Mutating a nanobody against a Parabasalia eukaryotic initiation factor 4E family protein

The target is a eukaryotic initiation factor 4E family protein from Parabasalia: MSIEKDGTLYREWTLWYLIPDRYTMKEAAWKDFLHPIADFDTIDKFWAAFNSIEKASLLPKGCRYYVFRKGILPLWEDHANISGHEVSIEHTIAKAKKPKVNDRWEDVLFSVIGESFPYSDKINGVEFTVRTETFKIGVWVSQTPYEVTNAISAELAKLIRWNTPVKVSEIKI

The starting binder is a nanobody, numbered sequentially: EVQLVESGGGVVQPGGSLRLSCVASRITFSNHFIAWYRQTPGNQRDWLATIKNKDLTMYADSVKGRFTVSRDNAKNTVYLQMNSLRPEDTALYYCRDLSKGYWGQGTLVTVSS

The two are predicted to dock like this:
């Protein structure tokens, strides 16, 4: 009997969540609020983990999900992230339909773990953040030329279709 | 209550083609991730392909290039086009709504040499 690797992803990923407690949190303790949920290297393990967690649009204000390559922390100071870029888009919570927000997050996430983005080898991970007034979806990109960042920005805009501009921010400590 | 029904299975010679269908009742497939799996006796179900829309598809390496997943939202149906079939493709084929966790009943494909 042979064992087929059907459903094996190109690489292993870690799903994280972050729940900051702003009343007791200090800046130096940010990483203490970052918690790994699961590692996955197959589509079945991904869906098992993803279906076990709360819908992204229902996270409390300030909370985040991250899906990053195994071995890269979703932190600015990780060597893979330093001098890279975050490519992000935001949608006003008051105008959002939460099921549609969840659909867009899933579309981006599926495209990242499925390696269907242009220059997918330059993508370190993806985040969903509930901000004070907006939902944010961000793609974290290693240090790359503008050509790479522009292509990723265009794909994110196409997937999301939130009538707001995509922002590109440099990741600096 | 909620049912996913696969059809289109049958007996085919190696190198042949089949098109499987998965029709949902009492739920709408629109905007859901729908997948195809297969299972041989004594083994776990193996994932084959996933679709959300024409631009969001993923395939297992063992079937990439031979199988194509597609959907028709007006008919609440997802398809699996299987080409260049091999004896090792003989299995019970299932669809699954990944977004909701529902499974179909399965349709048998036999590739006889």
């Amino acid at each position: 009997m042979s064992i087929e690797k059907d459903g094996t992803l190109y690489r292993e990923w870690t799903l994280w969540y972050l729940i900051p407690d702003r009343y007791t949190m200090k800046e130096a303790a940010w990483k203490d609020f970052l918690h790994p949920i699961a590692d996955f290297d197959t589509i079945d393990k991904f869906w098992a983990a993803f279906n076990s967690i709360e819908k992204a649009s229902l996270l409390p204000k300030g909370c985040r999900y991250y899906v990053f390559r195994k071995g890269i922390l979703p932190l600015w100071e990780d060597h893979a992230n330093i001098s890279g870029h975050e490519v992000s888009i935001e949608h006003t919570i008051a105008k959002a339909k939460k099921p549609k927000v969840n659909d867009r997050w899933e579309d981006v996430l599926f495209s990242v773990i499925g390696e269907s983005f242009p220059y997918s080898d330059k993508i370190n991970g993806v985040e969903f953040t509930v901000r004070t007034e907006t939902f944010k979806i961000g793609v974290w990109v290693s240090q790359t030329p503008y050509e790479v960042t522009n292509a990723i920005s265009a794909e994110l805009a196409k997937l999301i279709r939130w009538n707001t501009p995509v922002k590109v921010s440099e990741i600096k400590i | 209550e909620v049912q996913l029904v696969e059809s289109g299975g049958g007996v085919v010679q190696p190198g042949g083609s089949l098109r499987l269908s998965c029709v949902a009742s009492r739920i709408t497939f629109s905007n859901h991730f729908i997948a195809w799996y297969r299972q041989t006796p004594g083994n776990q179900r193996d994932w084959l392909a996933t679709i959300k829309n024409k631009d969001l598809t993923m395939y297992a390496d063992s079937v990439k290039g031979r199988f194509t997943v597609s959907r028709d939202n007006a008919k609440n149906t997802v398809y699996l086009q299987m080409n260049s079939l091999r004896p090792e493709d003989t299995a019970l084929y299932y669809c699954r709504d990944l977004s909701k966790g529902y499974w179909g009943q399965g349709t048998l494909v036999t590739v006889s040499s």

All complexes and binding outcomes here are computed predictions, not measurements.

Binder F33, in CDR1, rests against target W47, E106 and F110. Is F33W likely to harm binding?

Result: Yes, likely harmful, so the starting sequence remains the baseline. The design has no reliable modelled pose. The larger indole may not fit among these target side chains.

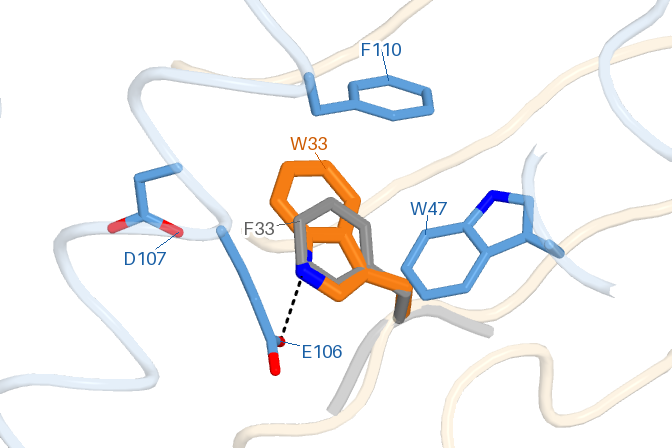
F33W near target W47, E106, D107 and F110, with the old side chain gray, the new one orange and target residues blue. Dashes in these pictures mark polar contacts in a single prediction; only those that persist from model to model count as bonds in the text.

F33Y+M58Y changes the same ring along with binder M58, a CDR2 residue touching target I43, F110 and G114. Where does this design stand relative to the baseline?

Result: Predicted to fall behind. Its placement on the target is uncertain. Both mutations add bulk, and either could be responsible.

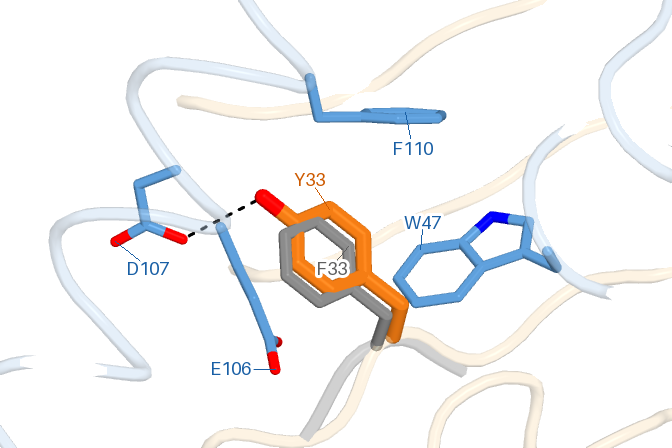
F33Y with target W47, E106, D107 and F110.

Binder K52, in CDR2, forms a salt bridge with target D107 but also lies near the positive target R104. What is the expected effect of K52S?

Result: Expected to diminish binding greatly. No dependable pose emerges. Serine is short and uncharged, so losing the salt bridge probably outweighs any relief from repulsion.

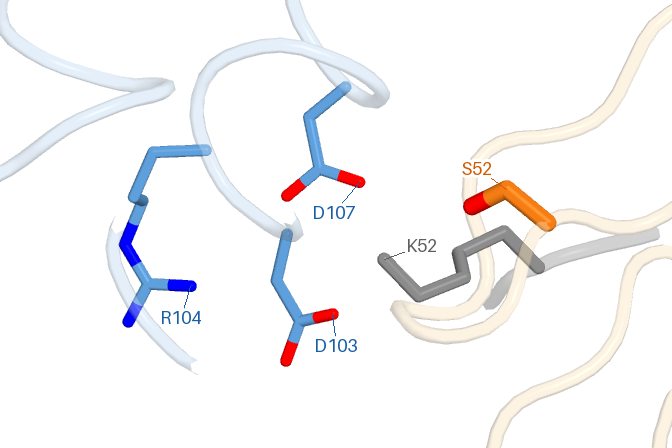
K52S with target D103, R104 and D107.

Binder L98, in CDR3, lies against target W47 and makes a backbone hydrogen bond to target N51. Does L98V reduce predicted affinity?

Result: Yes, modelled affinity drops, and the new contacts are uncertain. Valine is shorter and branches nearer the backbone, so it may reach the tryptophan less well.

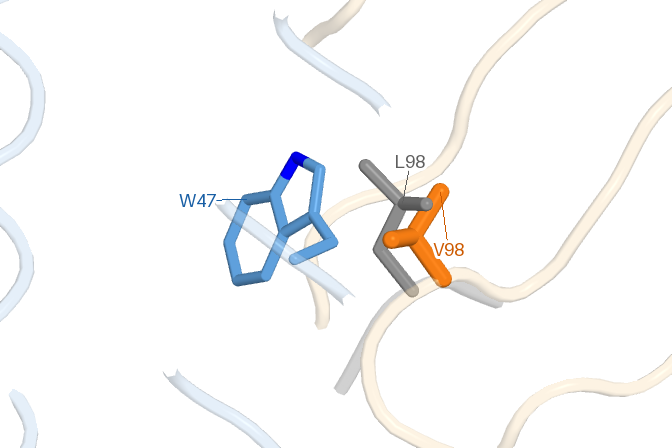
L98V beside target W47.

Binder L56, in CDR2, nestles against target D107, F110 and L159. Is L56Y likely to harm binding?

Result: Yes, likely very harmful. The binder cannot be placed with confidence. A site that accommodates leucine may be too tight for a long, rigid ring with a polar tip.

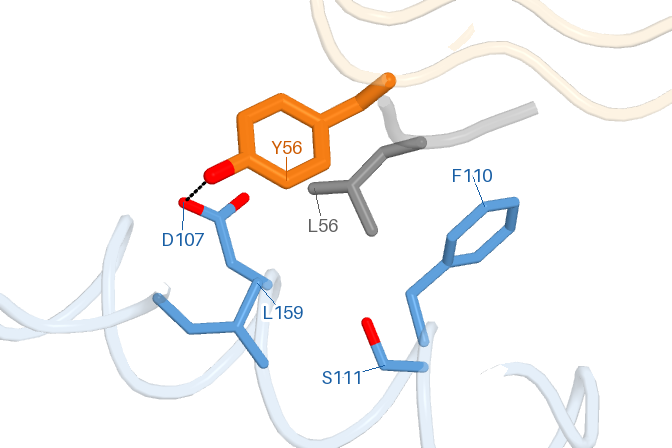
L56Y with target D107, F110, S111 and L159.

Binder T57, also in CDR2, only grazes target F110. Where does T57N stand relative to the baseline?

Result: Predicted to be about level, and the mutation is not kept. Asparagine makes the same glancing contact, suggesting that this exchange of small polar residues matters little to the interface.

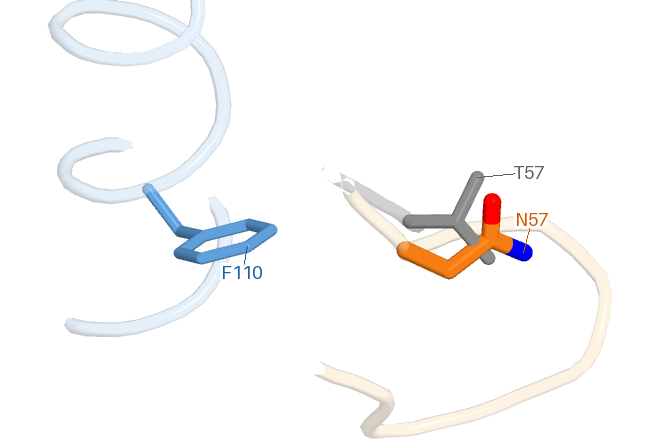
T57N beside target F110.

L98F+S99G alters the binder leucine that meets target W47 and N51, and the adjacent serine that brushes target N51. What is the expected effect?

Result: Expected to diminish binding. There is no trustworthy pose to inspect. The ring may fit poorly, or glycine may loosen CDR3, and the pair does not separate these possibilities.

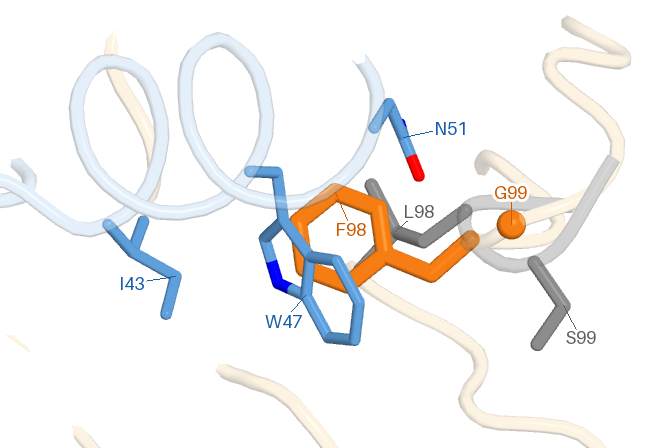
L98F+S99G with target I43, W47 and N51.

L98T puts a small polar residue where the binder's leucine contacts target W47. Does it reduce predicted affinity?

Result: Yes, computed affinity falls sharply, with no settled pose. Threonine resembles valine in shape but carries a hydroxyl, so its larger loss suggests that this site prefers a nonpolar partner.

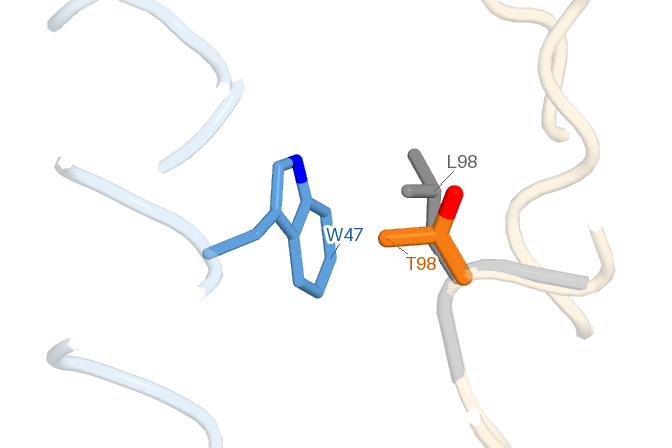
L98T laid onto the earlier design's pose, beside target W47.

F33S+L98M replaces the binder ring touching target W47, E106 and F110, together with the leucine touching target W47 and N51. Is the pair likely to harm binding?

Result: No, likely beneficial, and this design becomes the baseline. Binder S33 keeps only the contact with target W47, while M98 retains both of leucine's interactions. Binder K52 now rests against target E106 and F110 and is no longer close to target R104. Removing the ring may give the lysine room to settle, although neither mutation is tested alone.

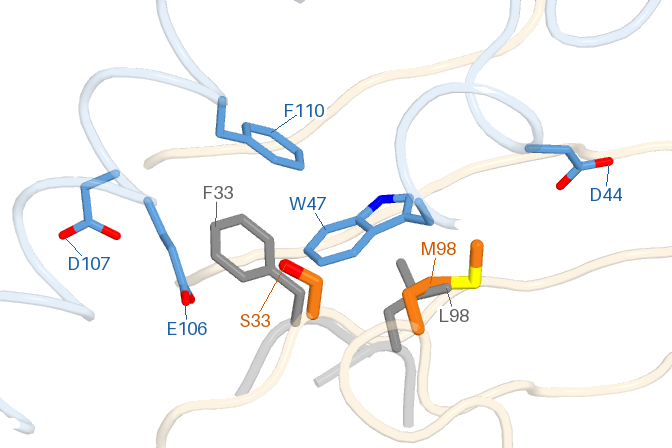
F33S+L98M with target D44, W47, E106, D107 and F110.

In this baseline, binder S33 contacts target W47, and binder S99 skims target W47 and N51. Where does S33W+S99T stand by comparison?

Result: Predicted to fall far behind, with no reliable pose. Crowding at binder position 33 would agree with the F33W outcome, though the threonine may contribute too.

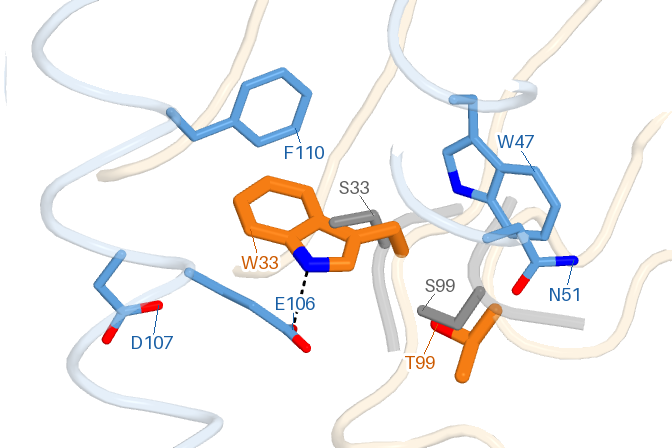
S33W+S99T with target W47, N51, E106, D107 and F110.

M98L+G101N restores leucine where binder M98 meets target W47 and N51, and replaces a CDR3 glycine that has no consistent target contact. What is the expected effect?

Result: Expected to enhance binding, and both mutations carry forward. Binder L98 keeps the same contacts and N101 makes no lasting one, but binder R96 gains a salt bridge to target D44. The mutations may shift or stiffen CDR3 in a way that favors this pairing, though their separate roles are unknown.

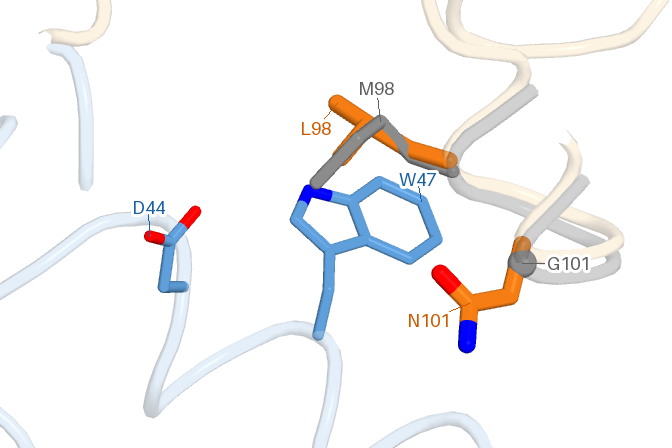
M98L+G101N with target D44 and W47.

The baseline now carries F33S+G101N, and binder S99 only lightly touches target W47 and N51. Does S99N reduce predicted affinity?

Result: No, modelled affinity rises, and S99N joins the baseline. Binder N99 sits against target W47 and hydrogen bonds to target E106. The longer amide side chain probably reaches a partner that serine cannot.

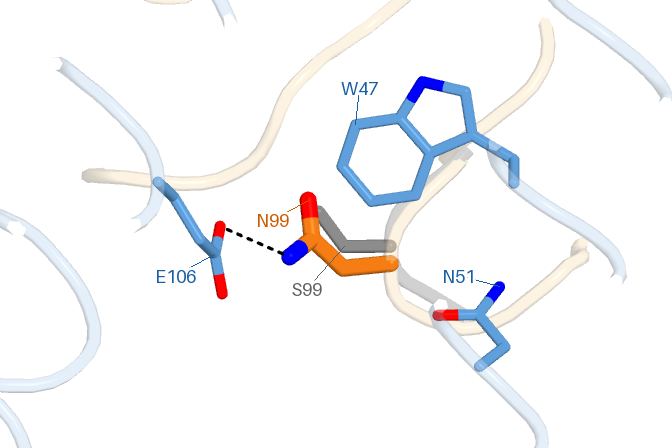
S99N with target W47, N51 and E106.

S33L+T57Y enlarges binder S33, which touches target W47, and binder T57, which grazes target F110. Is the pair likely to harm binding?

Result: Yes, likely very harmful. The modelled pose is too uncertain to read. Leucine may refill the space opened at binder position 33, or tyrosine may be too large at 57.

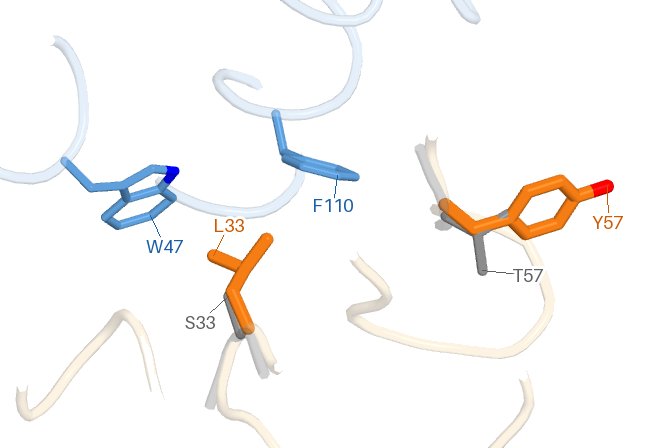
S33L+T57Y with target W47 and F110.

L98Y puts an aromatic residue where the binder's leucine meets target W47 and N51. Where does it stand relative to the baseline?

Result: Predicted to fall behind. Tyrosine keeps the contact with target W47 and the backbone bond to N51, and both it and binder T50 now touch target I43. These added contacts do not explain the loss.

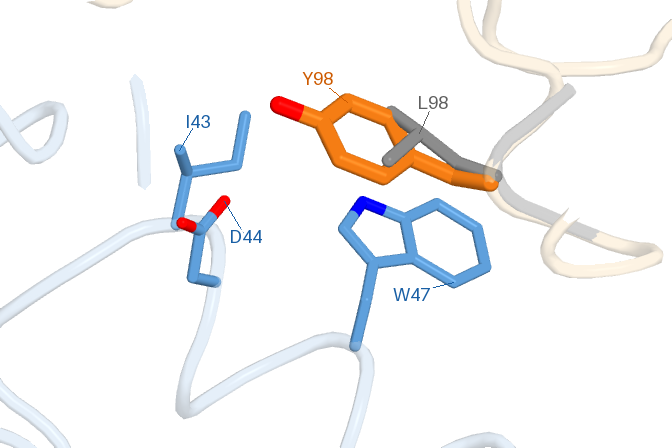
L98Y with target I43, D44 and W47.

In the baseline, binder M58 spans target I43, F110, I113 and G114. Does M58I reduce predicted affinity?

Result: Yes, computed affinity drops steeply. Isoleucine keeps target F110 and G114 but loses I43 and I113, while binder L98 picks up a contact with target I43. Methionine's long, flexible chain probably covers this hydrophobic patch in a way that a shorter, branched one cannot.

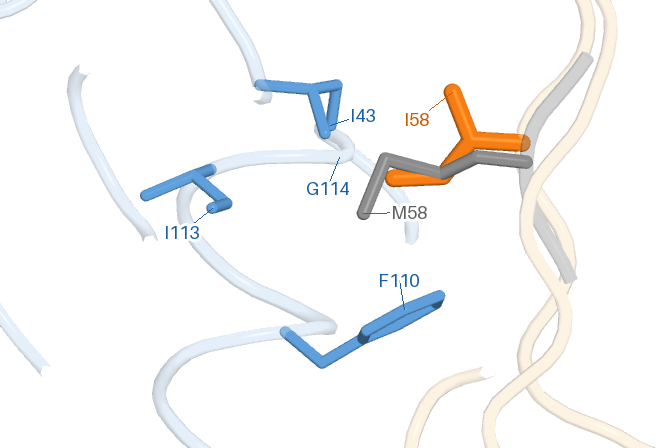
M58I with target I43, F110, I113 and G114.

The best design carries F33S+S99N+G101N, has a confidently modelled interface and is predicted to bind far better than the start: EVQLVESGGGVVQPGGSLRLSCVASRITFSNHSIAWYRQTPGNQRDWLATIKNKDLTMYADSVKGRFTVSRDNAKNTVYLQMNSLRPEDTALYYCRDLNKNYWGQGTLVTVSS

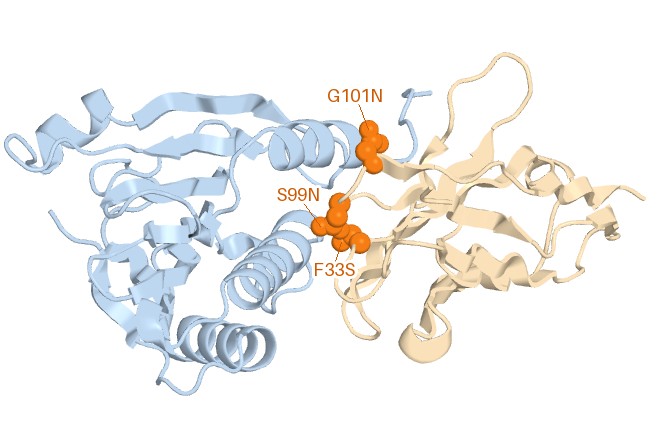
The whole final complex, with the target pale blue, the binder pale orange and side chains that differ from the start as orange spheres.

The predictions favor a binder that covers the target's helical surface around I43, W47 and F110 with well-fitted, nonaromatic hydrophobic side chains. That means leucine at binder position 56 against target F110 and L159, methionine at 58 reaching target I43 and I113, and leucine at 98 against target W47, where methionine also appears tolerated.

Around this patch they favor polar partners for the target's acidic residues: binder K52 for target D107, binder N99 for target E106, and binder R96 and framework Y37 for target D44. A small serine at binder position 33 and asparagine at 101 belong to the favored design, though each arrives with another mutation.

The predictions argue against removing the lysine at binder position 52, enlarging the residue at 33, placing tyrosine at 56 or 98, and using short, branched side chains at 58 or 98.